The target was an HTH hxlR-type domain-containing protein from Pseudomonadota.

Target sequence: MSLNGLRSLTCAVAKTVSTIGDPWTLMILKELFLKNRRFDEIQAMTGMSPHLLSVRMRKLEQADIVRRQAYLERPKRYEYRLTEKGISLWPVIITLKEWGERWHEWPSGVPLKLRHASCGHEMQLELSCSRCGDGVGPRDVTLEMSSDMTAERRLMAGAQV

Starting minibinder sequence: RLRLEGEFEFDFDDGSWVFVFNNHAYYIPADNEDDATQLDIYQDADDDDIAVITLPDGRTARLYLDDDDDLVLSVDGDDVQ

A model of the two together, with the target as the first chain:
Amino acid sequence: MSLNGLRSLTCAVAKTVSTIGDPWTLMILKELFLKNRRFDEIQAMTGMSPHLLSVRMRKLEQADIVRRQAYLERPKRYEYRLTEKGISLWPVIITLKEWGERWHEWPSGVPLKLRHASCGHEMQLELSCSRCGDGVGPRDVTLEMSSDMTAERRLMAGAQV
Amino acid sequence: RLRLEGEFEFDFDDGSWVFVFNNHAYYIPADNEDDATQLDIYQDADDDDIAVITLPDGRTARLYLDDDDDLVLSVDGDDVQ
């Protein structure tokens, strides 16, 4: 199934993956959160071919995740900035980082530490319930699919209705 | 000699585009953007401030700086956006 095929599913994860779910797009987002805003900086840090970076960046613009902004007019030069929609992907990028830190060996210590600006401590992300404040993991939730999602999944499994 | 430092995009009406980055040019087709063709850049025989590329369909495109120092791509005398 292509990334465009994922866009048509009744599945929020599938729609997200169709937009940002390739390795290069995730690395571009990581660089933008590291404040590398210029095409040549991102290209140097990711090692992408320039045309693949241009294609990915255009797709991110079309999805309203990044915007192009002139920072110099003569000659005209652009930087890329995360939109509000793009900034909301911060927890996704940090969770990827924390998973990689947990499941790989780092003999010299982890490459990038997060420090909470107000309390000064090294931090990691935690998940909590928005209604009661309890910490939550996968065993603390029950899933309720919509009827449309359920019907689609039955069809994909080869069950005729 | 035209120096093509930086990144530039030029869109054709059919959704294809040319991307120029640090003296390299690429043609990106509308229907398969990962199937880009790198284009050779040549200096114009009569004006060393004009760069010339040949598009995949055989047309000649010209790159030059306008009066505002903005890079322009022109095909058959028409500017491309």
């Amino acid at each position: 199934m292509s990334l465009n095929g994922l866009r048509s599913l009744t599945c929020a994860v599938a729609k997200t993956v169709s937009t940002i779910g390739d390795p290069w797009t995730l690395m571009i987002l990581k660089e933008l959160f590291l404040k590398n805003r210029r095409f040549d900086e991102i290209q140097a840090m990711t090692g992408m071919s320039p045309h693949l970076l241009s294609v990915r960046m255009r797709k991110l613009e079309q999805a309203d995740i990044v915007r192009r902004q002139a920072y110099l007019e003569r000659p005209k030069r652009y930087e890329y900035r995360l939109t509000e929609k793009g900034i909301s992907l911060w927890p996704v990028i940090i969770t990827l980082k924390e998973w990689g830190e947990r499941w790989h060996e780092w003999p010299s210590g982890v490459p990038l530490k997060l420090r909470h600006a107000s309390c000064g401590h090294e931090m990691q992300l935690e998940l909590s319930c928005s209604r009661c404040g309890d910490g939550v993991g996968p065993r603390d939730v029950t899933l309720e699919m919509s009827s449309d999602m359920t019907a689609e999944r039955r069809l994909m499994a080869g069950a005729q209705v | 000699r035209l120096r093509l430092e930086g990144e530039f995009e030029f869109d054709f009406d059919d959704g294809s585009w040319v991307f120029v980055f640090n003296n390299h040019a690429y043609y990106i087709p509308a229907d398969n953007e990962d199937d880009a063709t790198q284009l050779d850049i040549y200096q114009d025989a009569d004006d060393d401030d004009i760069a010339v590329i040949t598009l995949p369909d055989g047309r000649t495109a010209r790159l030059y700086l306008d009066d505002d120092d903005d890079l322009v791509l022109s095909v058959d005398g028409d500017d491309v956006q």

Every structure and binding outcome here was predicted by computation, and none was measured.

The first trial made two edits to the binder, Glu7Phe and Asn22Arg, both in loops. Glu7 had rested against the target's Phe39, while Asn22 had no lasting contact. The pair was predicted to strengthen binding, and this design became the parent. Phe7 stayed on Phe39, Arg22 hydrogen-bonded to target Gln43, and the binder's Phe8 settled against target Pro75 and Arg77. An aromatic ring probably suited Phe39 better than a carboxylate, though either edit could have supplied the gain.

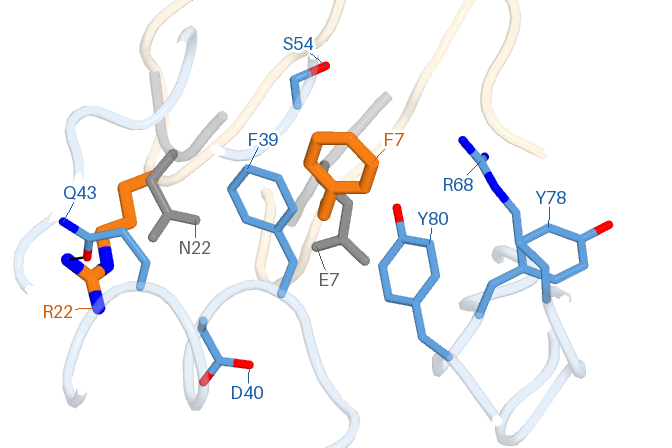
Glu7Phe and Asn22Arg, with old side chains gray, new ones orange, and target residues including Phe39 and Gln43 blue. Here and below, any dashes link polar atoms that lie close in one sampled model; the text counts only contacts that most of the models share.

Next came Glu5Lys and Glu33Lys, at loop positions that grazed target Arg77 and leaned on target Val55, respectively. The charge reversals were predicted to be neutral, and the parent stayed. Each lysine kept the same contact, suggesting that charge mattered little here.

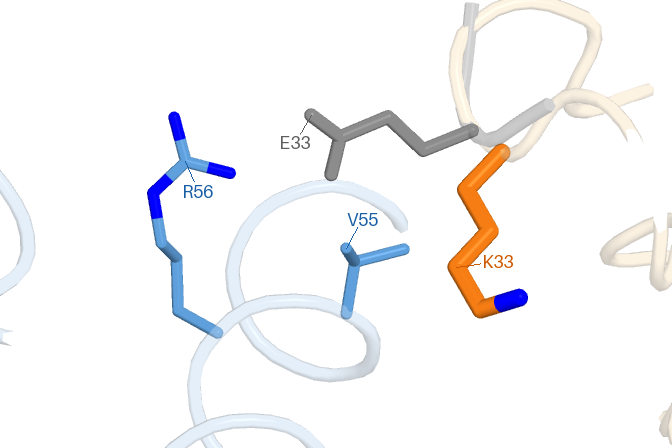
Glu33Lys beside target Val55 and Arg56.

The third trial combined Trp17Gln with Asp70Met. Trp17, on the binder's second strand, had covered target Val55 and Arg58 and hydrogen-bonded to Ser54; Asp70 had no regular partner on the target. These edits were expected to hurt badly and were dropped. The binder could no longer be placed reliably, plausibly because glutamine could not replace the broad indole surface.

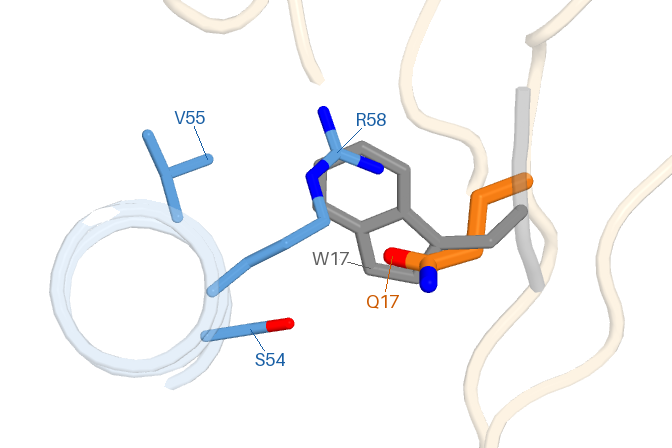
Trp17Gln with target Ser54, Val55 and Arg58.

Phe21Glu and Asp69Tyr followed. Phe21, also on the second strand, had nestled among target Phe39, Asp40, Gln43 and Pro50, and Asp69 had touched target Arg74. The prediction was a greatly destabilized complex with no dependable arrangement. A likely cause was putting a negative charge into a partly nonpolar site beside Asp40, although Tyr69 may have contributed.

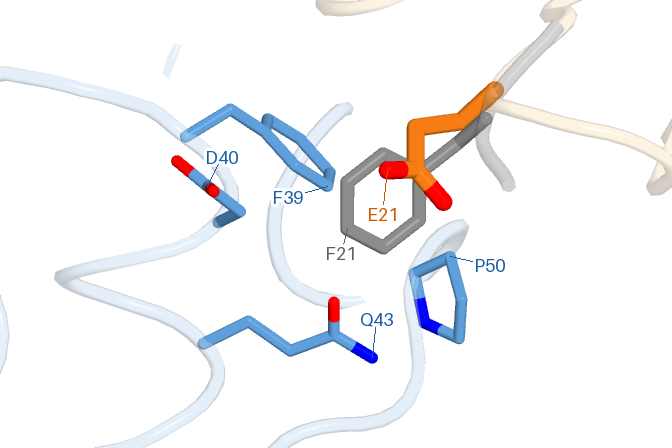
Phe21Glu among target Phe39, Asp40, Gln43 and Pro50.

From the same parent, Phe7Pro replaced the ring on target Phe39, and Gln43Tyr changed the binder's own Gln43, which had no persistent target contact. Binding was predicted to weaken. Pro7 still met Phe39 and Tyr43 found no partner, but the binder's Phe8 lost target Pro75 and Arg77. Proline's constrained backbone may have displaced the start of the adjoining strand.

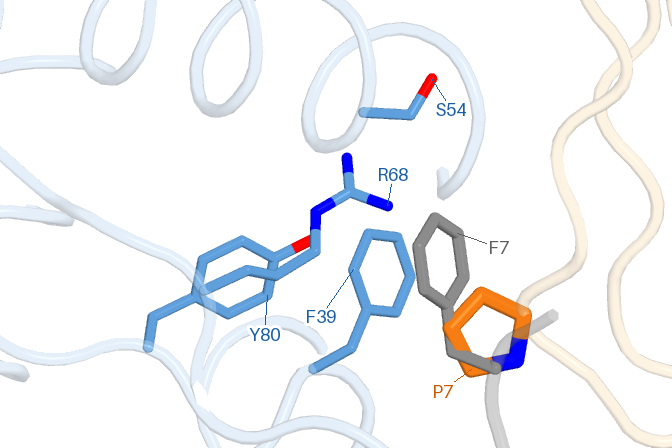
Phe7Pro near target Phe39, Arg68 and Tyr80.

The sixth trial paired Glu9Gly with Leu71Phe. From the first strand, Glu9 had formed salt bridges to target Arg58 and Arg68 and a hydrogen bond to Ser54, while Leu71 only brushed target Pro75. This was predicted to be highly deleterious, and no credible binding mode emerged. Glycine removed the charge that matched the arginines and may also have loosened the strand.

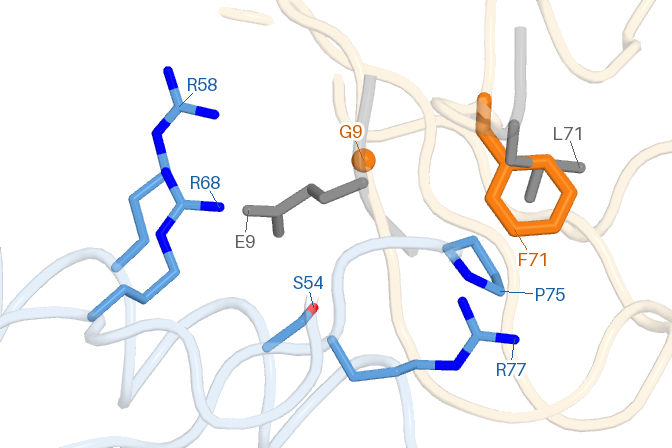
Glu9Gly and Leu71Phe with target Arg58, Arg68 and Pro75.

Glu9Asp then shortened that arginine-binding side chain, while Phe19Gln replaced a second-strand ring lying on target Pro50, His51 and Ser54. Together they were expected to weaken binding sharply. The binder's placement became uncertain. Aspartate may have fallen short of the arginines, or glutamine may have been too polar for the surface around Pro50; the trial could not separate the two.

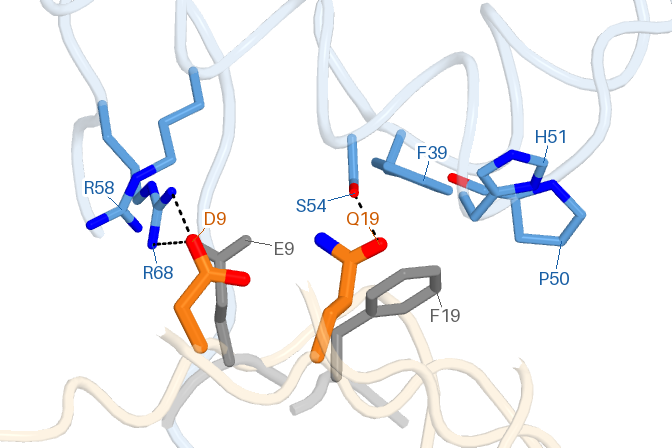
Phe19Gln and Glu9Asp with target Pro50, His51, Arg58 and Arg68.

In the eighth trial, Asp11Glu lengthened a first-strand residue salt-bridged to target Arg58, and Tyr26Ala trimmed a third-strand residue resting on target Pro50. The combination was predicted to be harmful. Glu11 scarcely reached Arg58, and Ala26 touched target His51 instead of Pro50. The binder's Phe7 gained target Arg68, Tyr78 and Tyr80, but its Trp17 slipped off Val55. The lost salt bridge and packing apparently outweighed the gains.

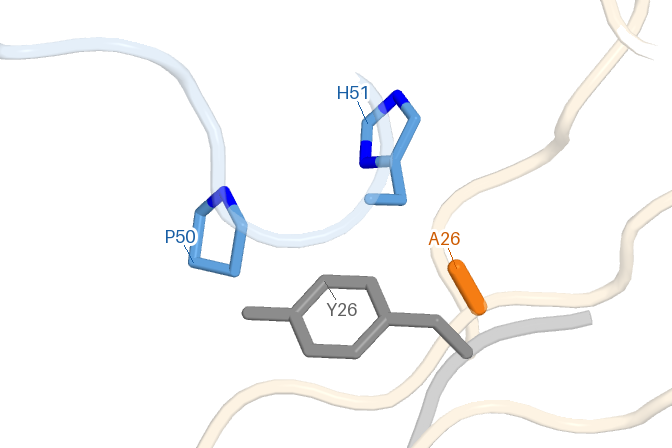
Tyr26Ala beside target Pro50 and His51.

Glu5Gly and Glu9Ala removed two binder acids, one skimming target Arg77 and the other bridging target Arg58 and Arg68. A large loss of binding was predicted, without a trustworthy model of the complex. Since position 5 had already accepted lysine, the missing Glu9 carboxylate was the likelier cause.

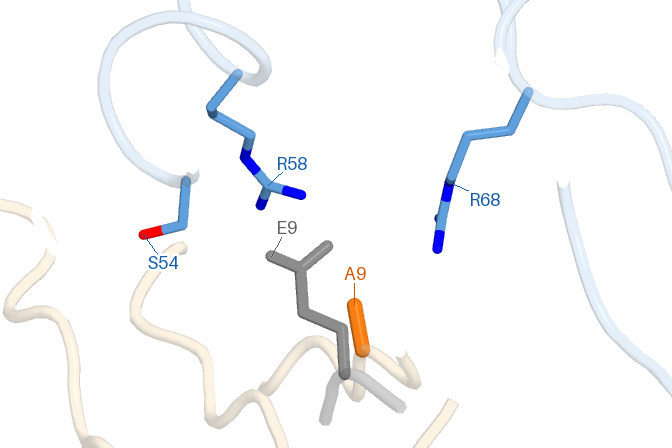
Glu9Ala with target Ser54, Arg58 and Arg68.

The tenth trial made Phe19Pro, at the strand position over target Pro50, His51 and Ser54, and Glu33Leu, at the loop position on target Val55. These were predicted to destabilize the complex severely, leaving its geometry unresolved. Proline lacks the backbone hydrogen used in strand pairing, so it may have disturbed the sheet as well as removing the ring.

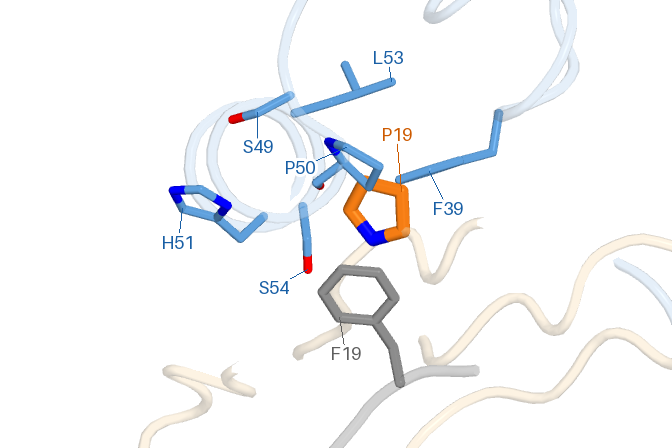
Phe19Pro, laid onto the parent's pose, near target Phe39, Pro50, His51 and Ser54.

Phe7Asp and Asn23Asp put acids into two binder loops. Phe7 had lain against target Phe39, and Asn23 had made no consistent contact. The edits were expected to be very harmful, and the binder found no convincing position. Losing the ring next to Phe39 was a plausible reason, in keeping with the first trial.

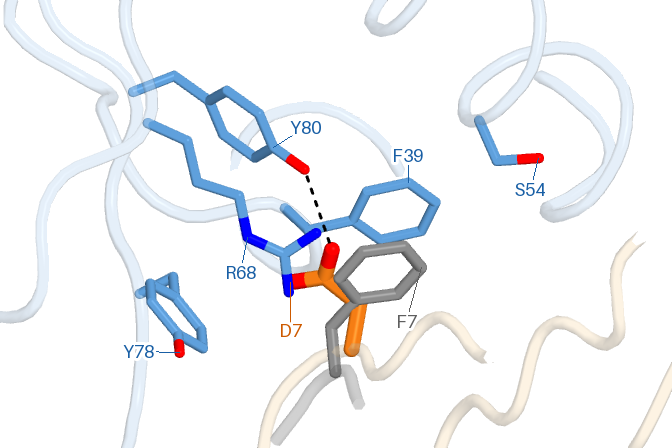
Phe7Asp with target Phe39, Arg68, Tyr78 and Tyr80.

Then Glu9Lys reversed the charge facing target Arg58 and Arg68, and Leu65Val shortened a sixth-strand residue on target Pro75. Predicted binding weakened drastically, with no reliable interface to inspect. The arginines probably repelled lysine, though reduced packing on Pro75 could have added to the loss.

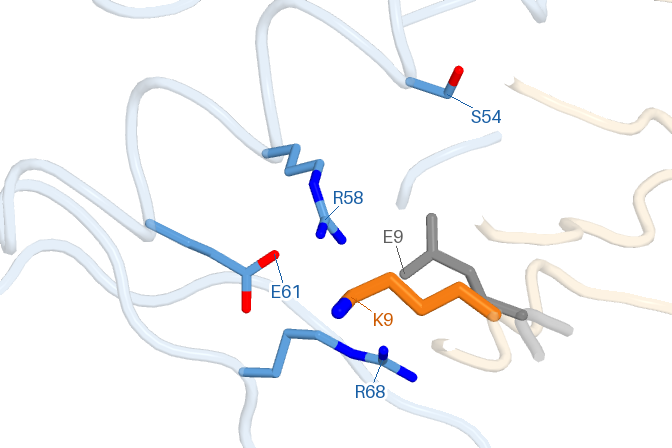
Glu9Lys near target Arg58, Glu61 and Arg68.

The thirteenth trial, Phe19Met with Tyr26Val, replaced two binder rings that shared target Pro50; Phe19 had also touched target His51 and Ser54. This was predicted to be strongly deleterious. No clear docking arrangement remained, so contacts could not explain the result. Both replacements were nonpolar, which suggested that shape mattered as well as hydrophobicity.

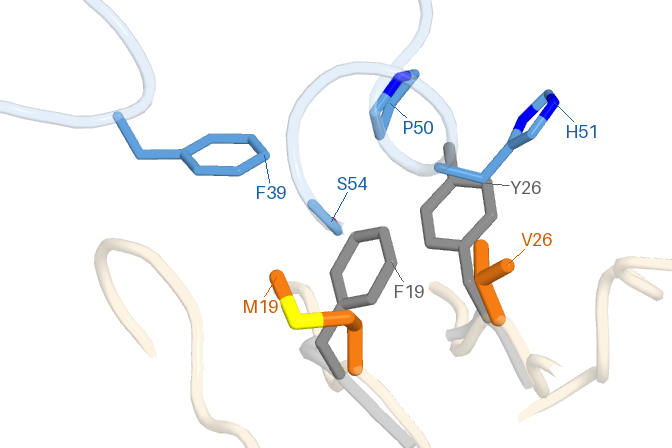
Phe19Met and Tyr26Val around target Phe39, Pro50 and His51.

Phe21Tyr added a hydroxyl to the ring among target Phe39, Asp40, Gln43 and Pro50, and Asp69Ala cut back the residue on target Arg74. The pair was predicted to be harmless but no improvement, so the parent was retained. Tyr21 kept Phe39, Asp40 and Pro50, and Ala69 still touched Arg74. Hydrogen bonds to target Ser54 and Gln43 disappeared, perhaps offset by new packing from the binder's Leu4 and Phe7. The ring at position 21 seemed to matter more than the charge at 69.

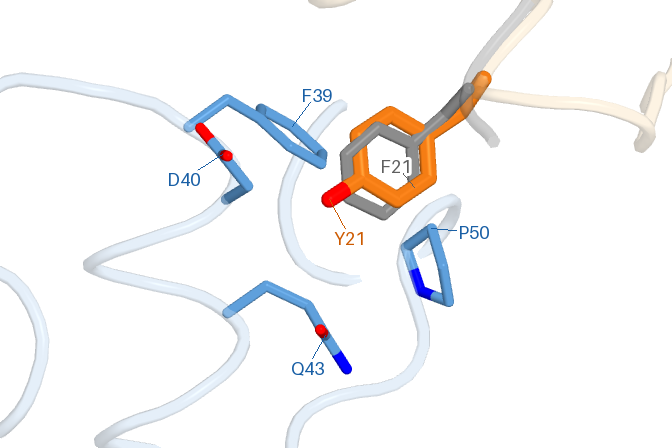
Phe21Tyr among target Phe39, Asp40, Gln43 and Pro50.

Phe7His and Phe19Ser brought polar groups to the position on target Phe39 and the one over target Pro50, His51 and Ser54. They were expected to hurt and were not kept. His7 held on to Phe39, and both new residues hydrogen-bonded to Ser54, while the binder's Glu9 and Trp17 stopped doing so. Exchanging hydrogen bonds probably did little to repay the packing that position 19 lost on Pro50.

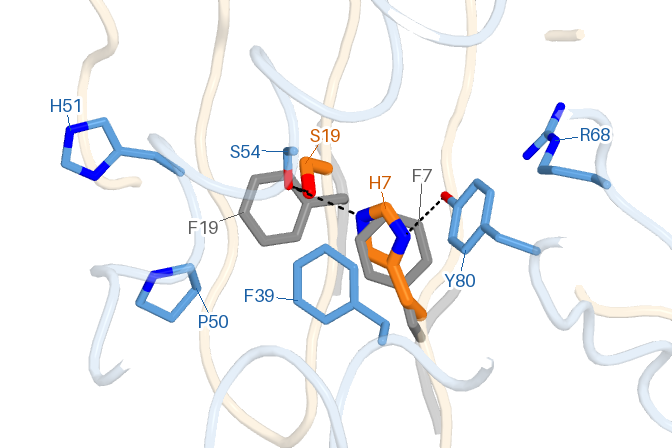
Phe7His and Phe19Ser with target Phe39, Pro50 and Ser54.

The sixteenth trial joined Trp17Lys to Ile28Trp. Trp17 had contacted target Ser54, Val55 and Arg58, and Ile28, on the third strand, had sat against target His51 and Val55. The complex was predicted to be much less stable and could not be modelled with confidence. Lysine beside Arg58 was probably unfavorable, and tryptophan at position 28 may have crowded the target's helix.

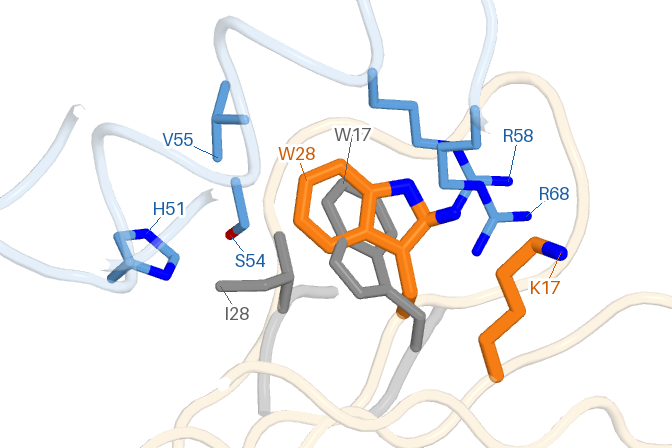
Trp17Lys and Ile28Trp with target His51, Val55 and Arg58.

Phe19Leu and Tyr26His again changed the two binder rings lying on target Pro50. They were predicted to strengthen binding greatly, and this design became the parent. Leu19 now lay against target Phe39 and Pro50, and His26 kept Pro50. The binder's Phe7 also reached target Arg68 and Tyr78, and its Leu4 met target Pro75. Compact, branched leucine beside a smaller ring may have let the binder seat more closely, in a way methionine and valine had not. Neither edit was tested alone, so the credit belonged to the pair.

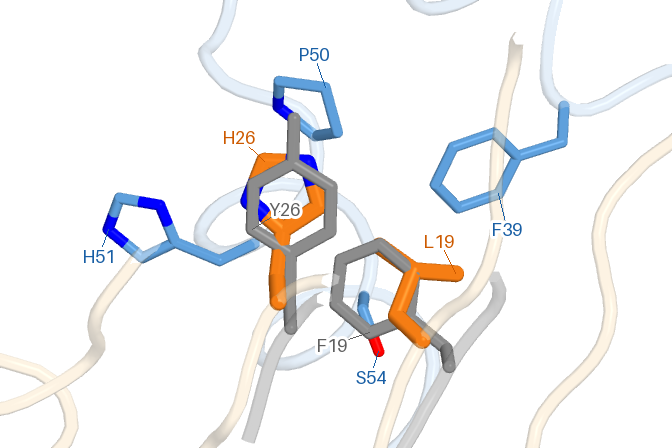
Phe19Leu and Tyr26His with target Phe39, Pro50, His51 and Ser54.

On this parent, Gly6Ile enlarged a loop residue that had only grazed target Tyr71, and Leu19Ser replaced the leucine on target Phe39 and Pro50. The edits were predicted to be severely harmful and were discarded. No well-defined complex was found. Serine likely left the nonpolar patch uncovered, but since an earlier Ser19 variant had stayed docked, losing glycine's flexibility may also have counted.

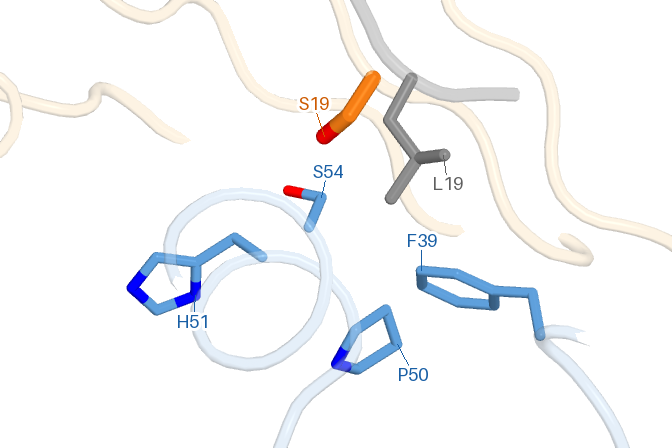
Leu19Ser near target Phe39 and Pro50.

The best design overall came from the seventeenth trial and carried Glu7Phe, Phe19Leu, Asn22Arg and Tyr26His. It was predicted to bind far more strongly than the starting design, through a confidently modelled interface.

Final sequence: RLRLEGFFEFDFDDGSWVLVFRNHAHYIPADNEDDATQLDIYQDADDDDIAVITLPDGRTARLYLDDDDDLVLSVDGDDVQ

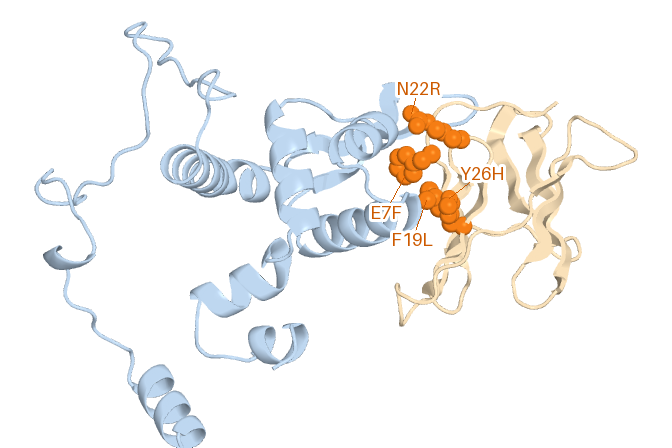
The whole final complex, with the target pale blue, the binder pale orange, and side chains that differ from the start as orange spheres.

Against this target, the predictions favored well-fitted cover for its Phe39 and Pro50. On the binder, that meant phenylalanine at 7, phenylalanine or tyrosine at 21, and leucine at 19 together with histidine at 26. They also favored acids of the original lengths facing the target's arginines, with Glu9 bridging Arg58 and Arg68 and Asp11 meeting Arg58, and the broad ring of binder Trp17 over target Val55 and Arg58. The binder's nonpolar Leu4, Phe8, Leu65 and Leu71 gathered around Pro75 in the target's loop, while binder positions 5, 33 and 69 each tolerated a change of charge.

Because edits came in pairs, the cautions remained inferences. The predictions argued against replacing the binder's Glu9 or Trp17, placing acids at 7 or 21, or introducing proline at 7 or 19. They also disfavored serine or glutamine at 19 and the variants that left position 26 without a ring.